Student: The chemical problem here is a loop-rich surface crowded with tyrosines, with acidic and basic side chains set among them. A binder has to cover broad rings without leaving charges badly matched. The target is the beta subunit of a C-deglycosylation enzyme from Bacillota, possibly only one domain of it, and the binder is an antibody Fv.
Target sequence: MNDKYIIVENSMENTIQEDGVQVFQFRIRIPYYEGVPFSQIDFIRAFVDGREIAPEDLRVVAKTGEVFRMEELSTCLNFFWEYGEGLQIRVMRGGLPRGKHRLDVEAAIRVIYAPKGFGTRAYREFEIV
Starting antibody, heavy and light chains: VH: QVQLQQSGPGLVKPSGTLSLTCAVSGASSKFWIIWSWVRQSPGRGLEWIGGIDNSGKTKYSPSLKSRVTMSVDQPKNQFSLHLTSVTAADTAVYYCARGEGFDAYWGQGTLVTVSS VL: DIQLTQSPSSLSVSVGDRVTITCRASQAIGLKLAWYQQKPGKAPKLLLYAADLLQSGVPSRFSGSGSGTDFTLTISSLQPEDFATYYCQHVGLQWFFGGGTKVEIK

Predicted starting complex, target first:
């Protein structure tokens, strides 16, 4: 199943962090009808060209610039993933080489009475120029 | 493919209770579901009646909340509308609808006439 | 509770015309707005969600814009099958609708 809503079009890009390190980043929309605090993110899994990015290499970036490791999200009660807005995800494995790539994402949230892993899957093909 | 099939009487006497049922087939295991009832008076716009999400959280339209109840029968994959103390103003086409992720599915509509 | 004010209430237009319909929310709703098309005797059909994202199978002549309180549906070049009534809808557990805009042939 591919939920094309989830991965924001044209969001897949290399960027340079403030410390000068190149990273790959993309944005994803919440798989729910309203926003949740970051503490309700169950998991985000990313696959680049079929290879899963280890959770330790993922970062969630708040709109205000704060950067969180996946394990830090459980205590982030004051940061929100809002409906329709792209949540910035960074992949801390350097930038991707120029050319065609594929991003696959699985995203799940914790909501009352939903089973664990309640979420969706998506993919997009893209090009790094 | 998700399909919604409505059933229930199309004629209700004044002061009676309007009761409709919506049966769902072909439903997917999408991450969030909203069950909704919407009505439309002849020649008028869409009026939301109420909704239930898959956690059981329920909201009703403020103008109708004193007279409306909705319920979901999860084993039967059905949801129902009950509207009490009806008057001629409740004459409308009644739609069930299902928000399933970022898709929306609608029943065929049921014209309910409130008349003596 | 959210009220949606749609304008105009009706339009008289010709095939090929550019059609613009507006929807204003009584409070900021972010991107929580959808657009529906309804033809006589038929259930509403979802056109756009999250303010500007086209539903699968919807022609690209339909577009949406807006965030917060002010939203617009645009049909770039009206086709004969586009004569219908259009509704904006607040996305969420509560499905508040605008009053509708009837688009009819001139």
């Amino acid at each position: 199943m591919n939920d094309k809503y989830i991965i924001v079009e044209n969001s897949m890009e290399n960027t340079i962090q403030e410390d000068g390190v190149q990273v790959f980043q993309f944005r994803i929309r919440i798989p729910y009808y309203e926003g949740v605090p970051f503490s309700q993110i169950d998991f985000i899994r990313a696959f680049v060209d079929g290879r899963e990015i280890a959770p330790e290499d993922l970062r969630v970036v708040a709109k205000t610039g704060e950067v969180f490791r996946m394990e830090e999200l459980s205590t982030c009660l004051n940061f929100f993933w809002e409906y329709g807005e792209g949540l910035q995800i960074r992949v801390m494995r350097g930038g991707l080489p120029r050319g065609k790539h594929r991003l696959d994402v699985e995203a799940a949230i914790r909501v009352i009475y939903a089973p664990k892993g309640f979420g969706t899957r998506a993919y997009r093909e893209f090009e790094i120029v | 493919q998700v399909q919604l099939q409505q059933s229930g009487p199309g004629l209700v006497k004044p002061s009676g209770t309007l009761s409709l049922t919506c049966a769902v087939s072909g439903a997917s295991s999408k991450f969030w579901i909203i069950w909704s009832w919407v009505r439309q008076s002849p020649g008028r716009g869409l009026e939301w009646i109420g909704g239930i999400d898959n956690s059981g959280k329920t909201k009703y339209s403020p103008s109708l909340k004193s007279r409306v109840t909705m319920s979901v029968d999860q084993p039967k994959n059905q949801f129902s509308l009950h509207l009490t103390s009806v008057t001629a103003a409740d004459t409308a086409v009644y739609y069930c609808a299902r928000g399933e992720g970022f898709d929306a599915y609608w029943g065929q509509g049921t014209l309910v006439t409130v008349s003596s | 509770d959210i009220q949606l004010t749609q304008s105009p209430s009706s339009l008289s237009v010709s095939v090929g015309d550019r059609v613009t319909i507006t929807c204003r929310a009584s409070q900021a709703i972010g991107l929580k707005l959808a657009w529906y098309q309804q033809k006589p005797g038929k259930a509403p059909k979802l056109l756009l969600y999250a303010a500007d994202l086209l539903q699968s199978g919807v022609p690209s002549r339909f577009s949406g814009s807006g965030s917060g309180t002010d939203f617009t549906l645009t049909i770039s070049s009206l086709q004969p099958e586009d004569f219908a009534t259009y509704y904006c809808q607040h996305v969420g557990l509560q499905w508040f609708f605008g009053g509708g805009t009837k688009v009819e042939i001139k």

Tutor: Number each chain sequentially from its first residue, not by an antibody scheme. The structures are modelled, and whether an edit helps or hurts binding is likewise a computed prediction that no measurement has confirmed. The starting design is our first reference.

Student: Trial 1 is heavy Ile34Val + heavy Gly101Asn + heavy Phe102Tyr. Ile34, in CDR-H1, packs on target Tyr33. In CDR-H3, Gly101 has no steady contact and Phe102 packs on target Tyr5. Do these edits favour binding or disfavour it?

Tutor: They favour it, by prediction, and all three carry forward. Heavy Asn101 now hydrogen-bonds to target Asp3. Heavy Tyr102 reaches Tyr5, Ile6, Arg29, Ile30, Tyr83 and Gly84, with hydrogen bonds to the backbone of Ile30 and Gly84. Heavy Val34 loses the Tyr33 contact, and the heavy Lys57 salt bridge with target Glu34 goes too. The added polar groups in CDR-H3 probably help, but the trial can't divide the credit.

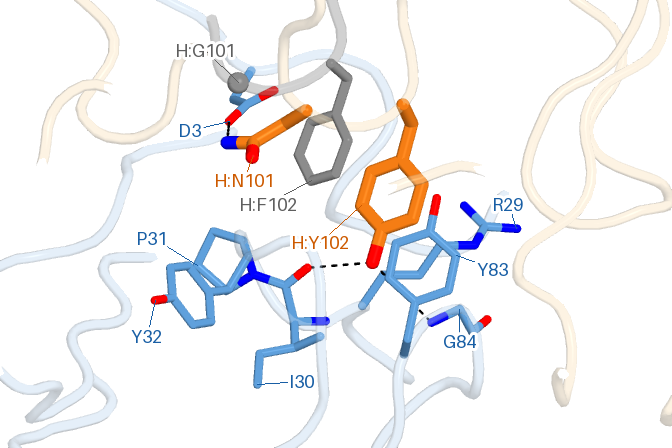
Heavy Gly101Asn and Phe102Tyr near target Asp3, Arg29, Ile30, Pro31, Tyr32, Tyr83 and Gly84, with the old side chains gray, the new ones orange and the target blue. These views use one predicted model apiece and draw its polar contacts as dashes; the discussion ignores those that don't recur across predictions.

Student: Trial 2 is heavy Trp32Thr, in CDR-H1. The tryptophan packs on target Tyr32 and Tyr33. Is binding gained or reduced?

Tutor: Reduced, and the predicted loss is large. The reference stays. The model finds no placement for this variant that it trusts, so there are no new contacts to read. Threonine is small and has no ring, so it likely can't replace tryptophan's broad surface against two tyrosines.

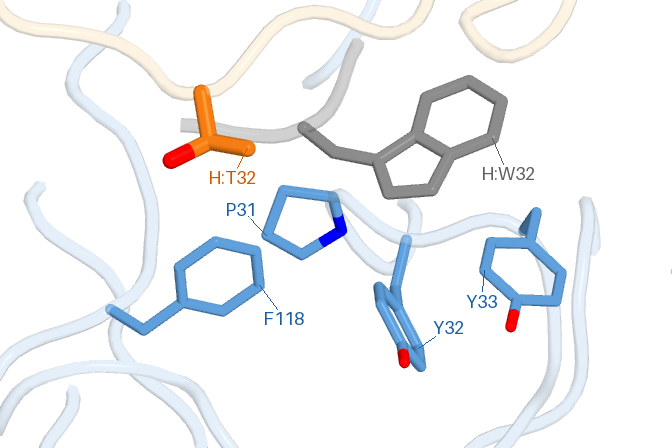
Heavy Trp32Thr, laid onto the earlier design's pose, near target Pro31, Tyr32, Tyr33 and Phe118.

Student: Trial 3 is heavy Phe31Tyr + heavy Tyr102Ile + light Ser56Gly. Phe31 packs on target Phe118 and Gly119, Tyr102 has the wide contacts you described, and the backbone of light Ser56, in CDR-L2, hydrogen-bonds to target Tyr5. We are deciding which designs to keep, so should this variant bind worse than the reference?

Tutor: Yes, much worse, according to the prediction, so it is not kept. Heavy Ile102 keeps only Tyr5, heavy Tyr31 has just a faint touch on Phe118 and Thr120, and light Gly56 has no steady contact. Losing the tyrosine's ring and hydroxyl may matter, but three edits came together and none can be blamed alone.

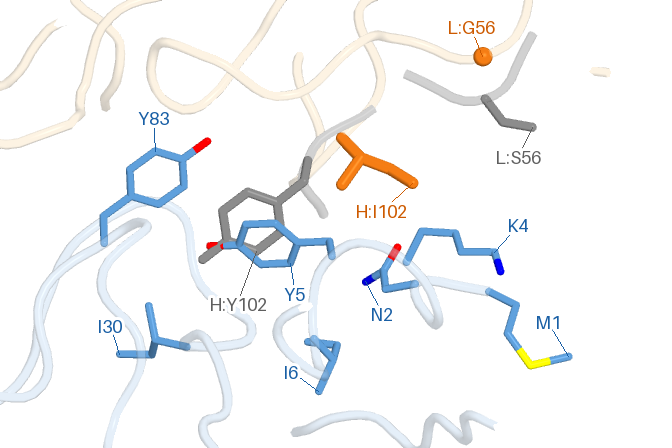
Heavy Tyr102Ile and light Ser56Gly near target Met1, Asn2, Lys4, Tyr5, Ile6, Ile30 and Tyr83.

Student: Trial 4 is light Leu31Ile, in CDR-L1, where leucine packs on target Gly84 and Glu85. Does it favour binding or disfavour it?

Tutor: It is predicted to disfavour it, plainly but not drastically. Leucine stays. Isoleucine packs on Tyr83 and Gly84 instead, while light Val91 loses its own contact with Tyr83. The two side chains match in size and greasiness, so the difference probably lies in their shape.

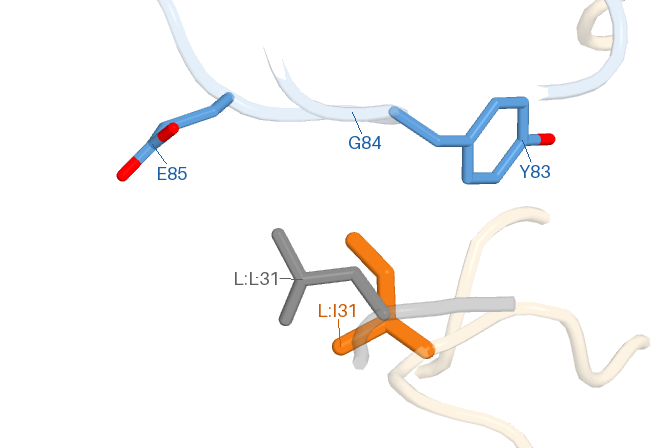
Light Leu31Ile near target Tyr83, Gly84 and Glu85.

Student: Trial 5 is light Ala50Pro, in CDR-L2. The alanine only grazes target Tyr83 and Gly84. Is binding gained or reduced?

Tutor: Reduced, the prediction says, by a plain margin, and alanine is retained. Yet proline packs on Tyr83, and nearby light residues gain contacts, including a hydrogen bond from light Tyr49 to Tyr83. Across the interface, heavy Trp32 loses target Tyr32, heavy Asn101 loses Pro31 and heavy Tyr102 loses Ile30. Perhaps those losses outweigh the local gains.

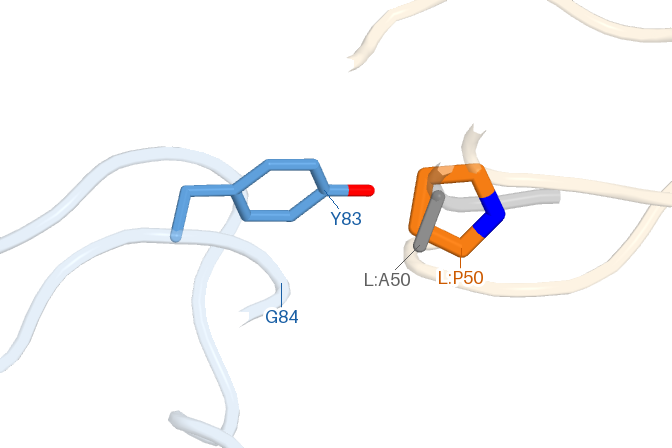
Light Ala50Pro near target Tyr83 and Gly84.

Student: Trial 6 returns to heavy Trp32, still packed on target Tyr32 and Tyr33, with Trp32His. Should this variant bind worse than the reference?

Tutor: Yes, far worse by prediction, so tryptophan stays. Again the model gives no trustworthy placement. Histidine does keep an aromatic ring, but a smaller and more polar one, which suggests that a ring alone isn't enough here.

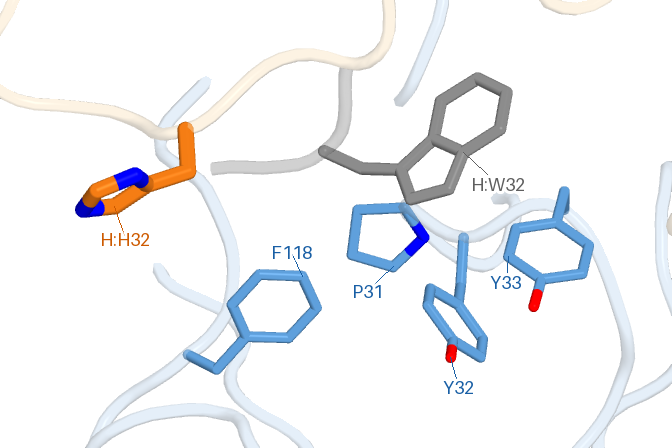
Heavy Trp32His, laid onto the earlier design's pose, near target Pro31, Tyr32, Tyr33 and Phe118.

Student: Trial 7 is heavy Trp32Asp, at that same spot against target Tyr32 and Tyr33. Does it favour binding or disfavour it?

Tutor: It disfavours it, with another large predicted loss, and the reference is unchanged. No reliable placement emerges. Aspartate is small and charged, so it probably offers little to the tyrosine rings that tryptophan covers.

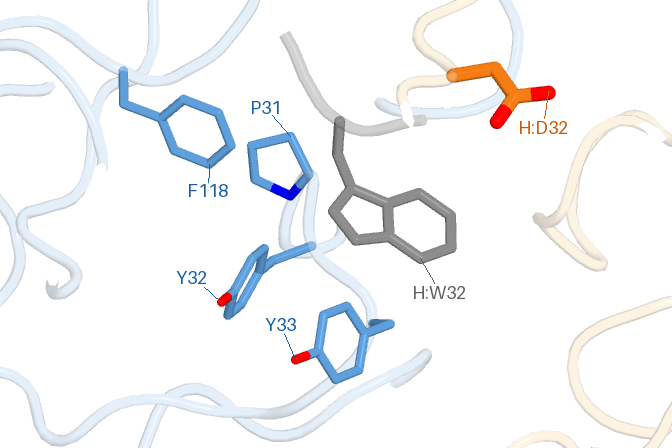
Heavy Trp32Asp, laid onto the earlier design's pose, near target Pro31, Tyr32, Tyr33 and Phe118.

Student: Trial 8 is heavy Tyr102Asp + light Leu31Asn + light Leu93Phe. Tyr102 spans target Tyr5 to Gly84, light Leu31 packs on Gly84 and Glu85, and light Leu93, in CDR-L3, packs on Tyr33. Is binding gained or reduced?

Tutor: Reduced, by a large predicted margin, and none of the edits is kept. The modelled pose shifts. Heavy Asp102 keeps Tyr5 but sits near target Asp3, light Asn31 makes only weak contact, and light Phe93 still packs on Tyr33. Two negative charges close together probably hurt, though the trial doesn't isolate that.

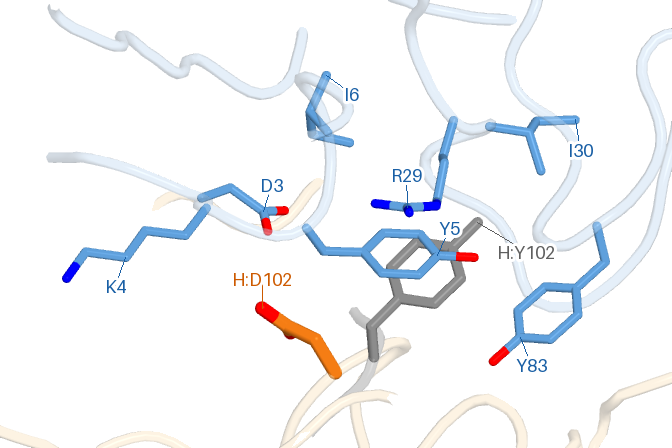
Heavy Tyr102Asp near target Asp3, Lys4, Tyr5, Ile6, Arg29, Ile30 and Tyr83.

Student: Trial 9 is light Gln94Glu, in CDR-L3. The glutamine has no steady contact with the target. Should this variant bind worse than the reference?

Tutor: No, it is predicted to bind better, so light Glu94 joins the reference. The glutamate makes no steady contact either, and light Leu31 even loses its contact with target Glu85. The edit adds a negative charge, but the contacts don't explain the gain.

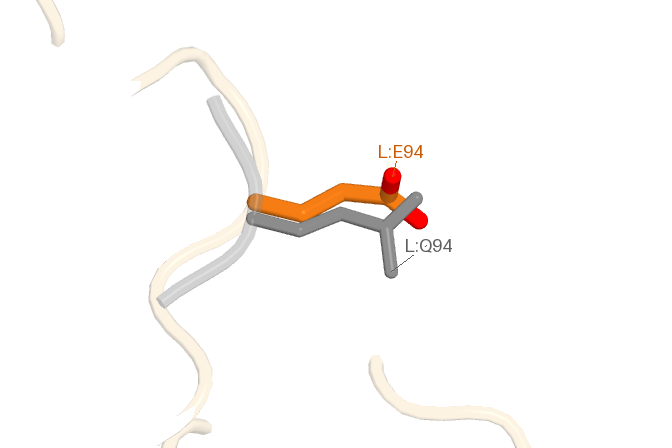
Light Gln94Glu, with no target residue close enough to be drawn.

Student: Trial 10 is heavy Ser55Thr + heavy Tyr102Leu + light Leu53Phe. Ser55, in CDR-H2, packs on target Tyr113. Tyr102 has its broad contacts and a hydrogen bond to the backbone of Ile30, and light Leu53, in CDR-L2, packs on Tyr5 and Arg29. Do they favour binding or disfavour it?

Tutor: They disfavour it, with a large predicted loss, and the reference holds. Heavy Thr55 adds Ala114 and light Phe53 keeps its partners, but heavy Leu102 retains only Tyr5. The pose shifts, and heavy Asn101 loses its hydrogen bond to Asp3. Leucine's lack of a ring and hydroxyl may contribute, though the edits are not separated.

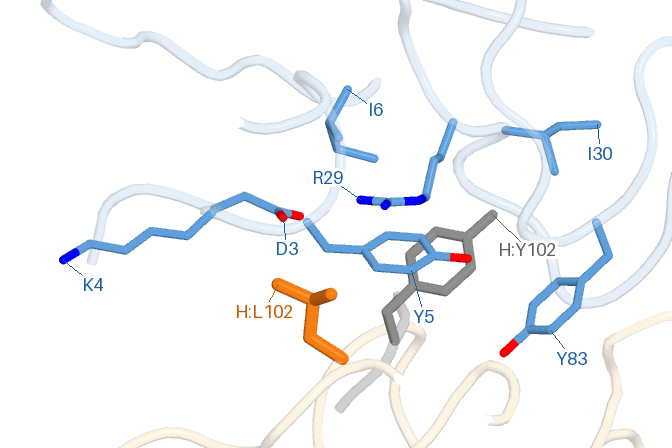
Heavy Tyr102Leu near target Asp3, Lys4, Tyr5, Ile6, Arg29, Ile30 and Tyr83.

Student: Trial 11 is heavy Val34Ile + heavy Asn54Trp + heavy Asp103Leu. Val34 has no steady contact, Asn54 brushes target Phe118, and Asp103 packs on Tyr5. Is binding gained or reduced?

Tutor: Reduced, and heavily, in the prediction. All three edits are dropped. With no dependable modelled placement, there are no new contacts to compare. Tryptophan's bulk at position 54 might be hard to fit, but nothing here singles it out.

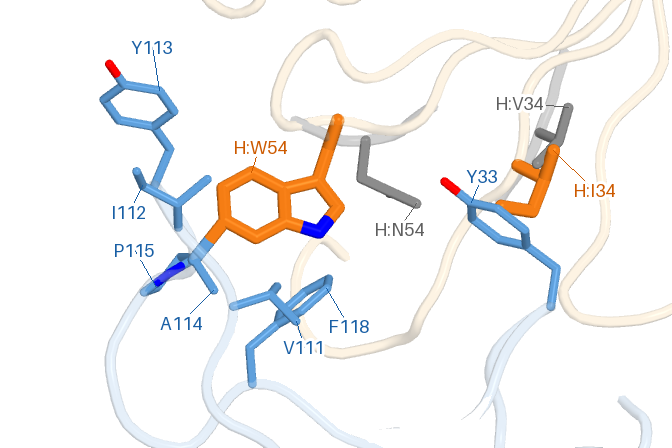
Heavy Asn54Trp and Val34Ile near target Tyr33, Val111, Ile112, Tyr113, Ala114, Pro115 and Phe118.

Student: Trial 12 is light Leu93Pro. The leucine packs on target Tyr33. Should this variant bind worse than the reference?

Tutor: Yes, far worse as modelled, so leucine remains. Proline still packs on Tyr33, so the local contact doesn't explain the loss. Elsewhere, heavy Phe31 trades target Met1 and Asp3 for Phe118, and heavy Asn101 loses a hydrogen bond to the backbone of Tyr32.

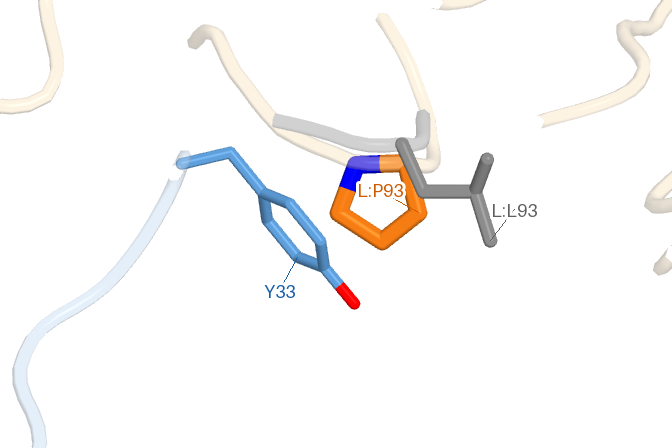
Light Leu93Pro near target Tyr33.

Student: Trial 13 is heavy Asp103Ser, in CDR-H3, where the aspartate packs on target Tyr5. Does it favour binding or disfavour it?

Tutor: Neither, it seems: the prediction is about level, and aspartate is kept. Serine also packs on Tyr5, although light Gln55 loses a hydrogen bond to that tyrosine. Both side chains are small and polar, so the negative charge is probably not essential here.

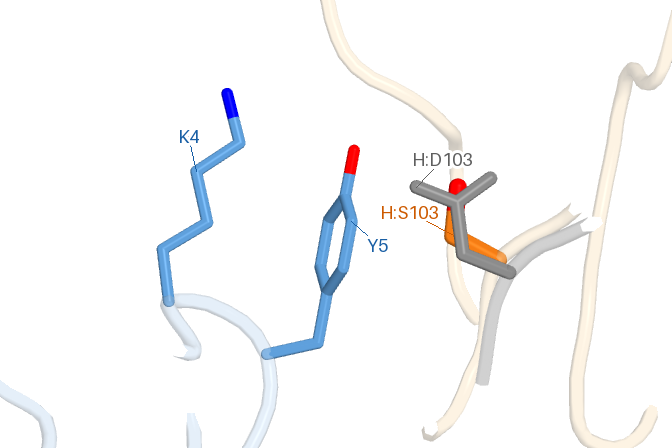
Heavy Asp103Ser near target Lys4 and Tyr5.

Student: Trial 14 is heavy Tyr102Glu + heavy Asp103Asn + light Leu31Glu. Tyr102 has its wide contacts, Asp103 packs on target Tyr5, and light Leu31 packs on Gly84. Is binding gained or reduced?

Tutor: Reduced, with a large predicted drop, and the reference stands. Heavy Glu102 lies near target Asp3 without the tyrosine's contacts, heavy Asn103 has no steady contact, and light Glu31 still packs on Gly84. Repulsion between like charges is a likely factor, but the edits are tested only together.

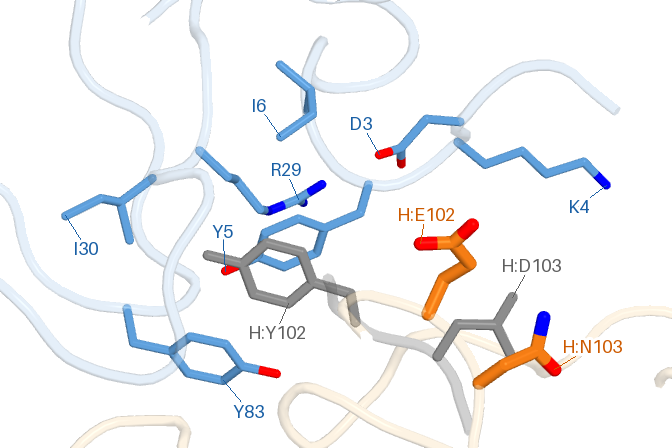
Heavy Tyr102Glu and Asp103Asn near target Asp3, Lys4, Tyr5, Ile6, Arg29, Ile30 and Tyr83.

Student: Trial 15 is heavy Tyr102Ile by itself. The tyrosine packs on target Tyr5, Ile6, Arg29, Ile30, Tyr83 and Gly84, and bonds to the backbone of Ile30. Should this variant bind worse than the reference?

Tutor: Yes, far worse, the prediction says, and tyrosine stays. Now the edit is isolated. Isoleucine keeps only Tyr5. It is greasy but lacks the ring and hydroxyl, which likely accounts for much of the lost contact.

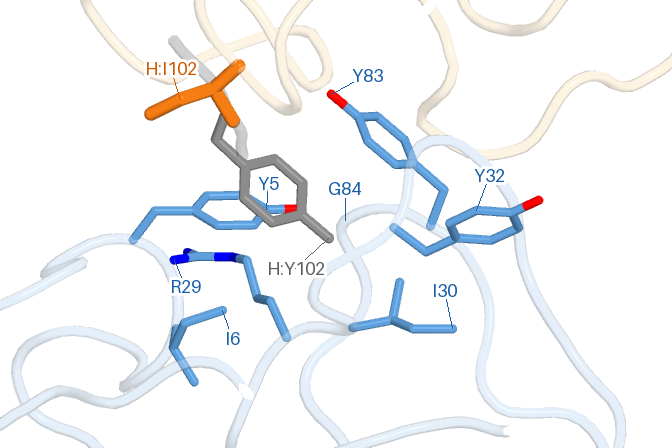
Heavy Tyr102Ile near target Tyr5, Ile6, Arg29, Ile30, Tyr32, Tyr83 and Gly84.

Student: Trial 16 is heavy Ser29Arg, in CDR-H1. The serine has no steady contact. Does it favour binding or disfavour it?

Tutor: Neither, on the prediction, so serine is kept. Arginine packs on target Phe118, but heavy Phe31 swaps Met1 and Asp3 for Ala108 and Ile109, and light Leu93 loses Tyr33. The gains and losses may roughly cancel.

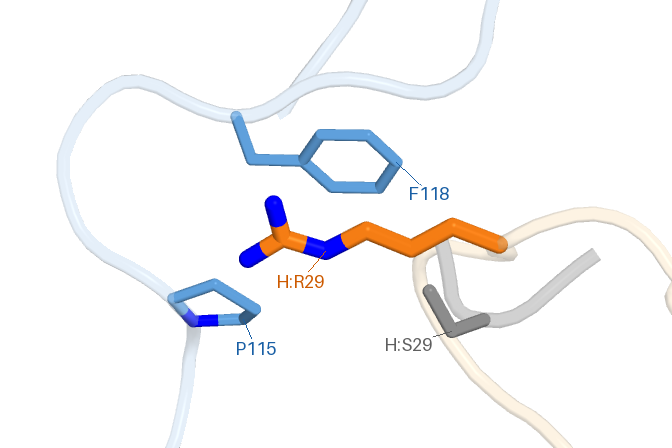
Heavy Ser29Arg near target Pro115 and Phe118.

Student: Trial 17 is light Tyr49Met, in the framework. The tyrosine barely reaches target Tyr83. Is binding gained or reduced?

Tutor: Gained, by prediction, and light Met49 carries forward. Methionine touches Tyr83 just as lightly, so the contacts give no clear reason for the improvement.

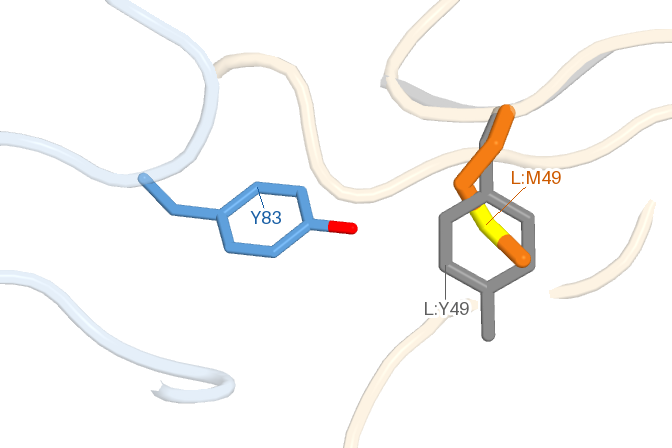
Light Tyr49Met near target Tyr83.

Student: Which design is the overall best, then?

Tutor: This last reference, predicted to bind far better than the start. It carries heavy Val34, Asn101 and Tyr102, with light Met49 and Glu94.
Final antibody, heavy and light chains: VH: QVQLQQSGPGLVKPSGTLSLTCAVSGASSKFWIVWSWVRQSPGRGLEWIGGIDNSGKTKYSPSLKSRVTMSVDQPKNQFSLHLTSVTAADTAVYYCARGENYDAYWGQGTLVTVSS VL: DIQLTQSPSSLSVSVGDRVTITCRASQAIGLKLAWYQQKPGKAPKLLLMAADLLQSGVPSRFSGSGSGTDFTLTISSLQPEDFATYYCQHVGLEWFFGGGTKVEIK

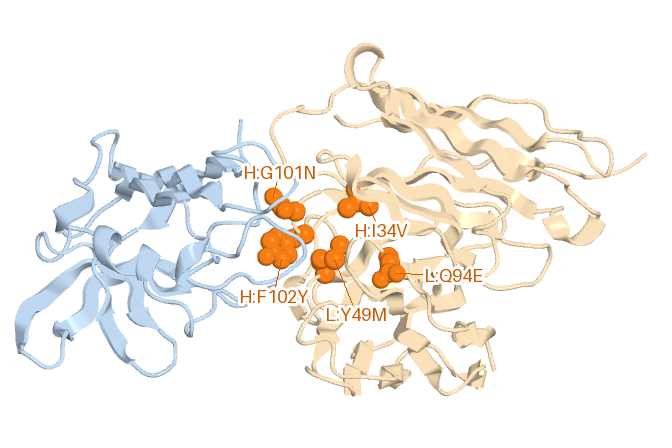
The whole final complex, with the target pale blue, the binder pale orange and the side chains that differ from the start as orange spheres.

Student: What does this target want from a binder?

Tutor: The predictions favor two aromatic anchors on the heavy chain. Position 32 wants tryptophan against target Tyr32 and Tyr33; threonine, histidine and aspartate all fare far worse. Position 102 wants tyrosine, which combines a ring with a hydroxyl. Isoleucine alone is far worse there, and leucine, aspartate and glutamate appear only in losing combinations. Avoid acids at 102 in particular, since they sit near target Asp3.

Beside it, asparagine at heavy 101 looks useful for bonding to Asp3, though it was never tested alone. Heavy 103 accepts aspartate or serine, and heavy 29 tolerates serine or arginine.

On the light chain, keep leucine at 31 and 93 and small alanine at 50: isoleucine at 31 and proline at 50 are predicted worse, and proline at 93 far worse. Glutamate at 94 and methionine at 49 are favored too, but for reasons the contacts don't show, so treat them as observations about this design rather than general rules.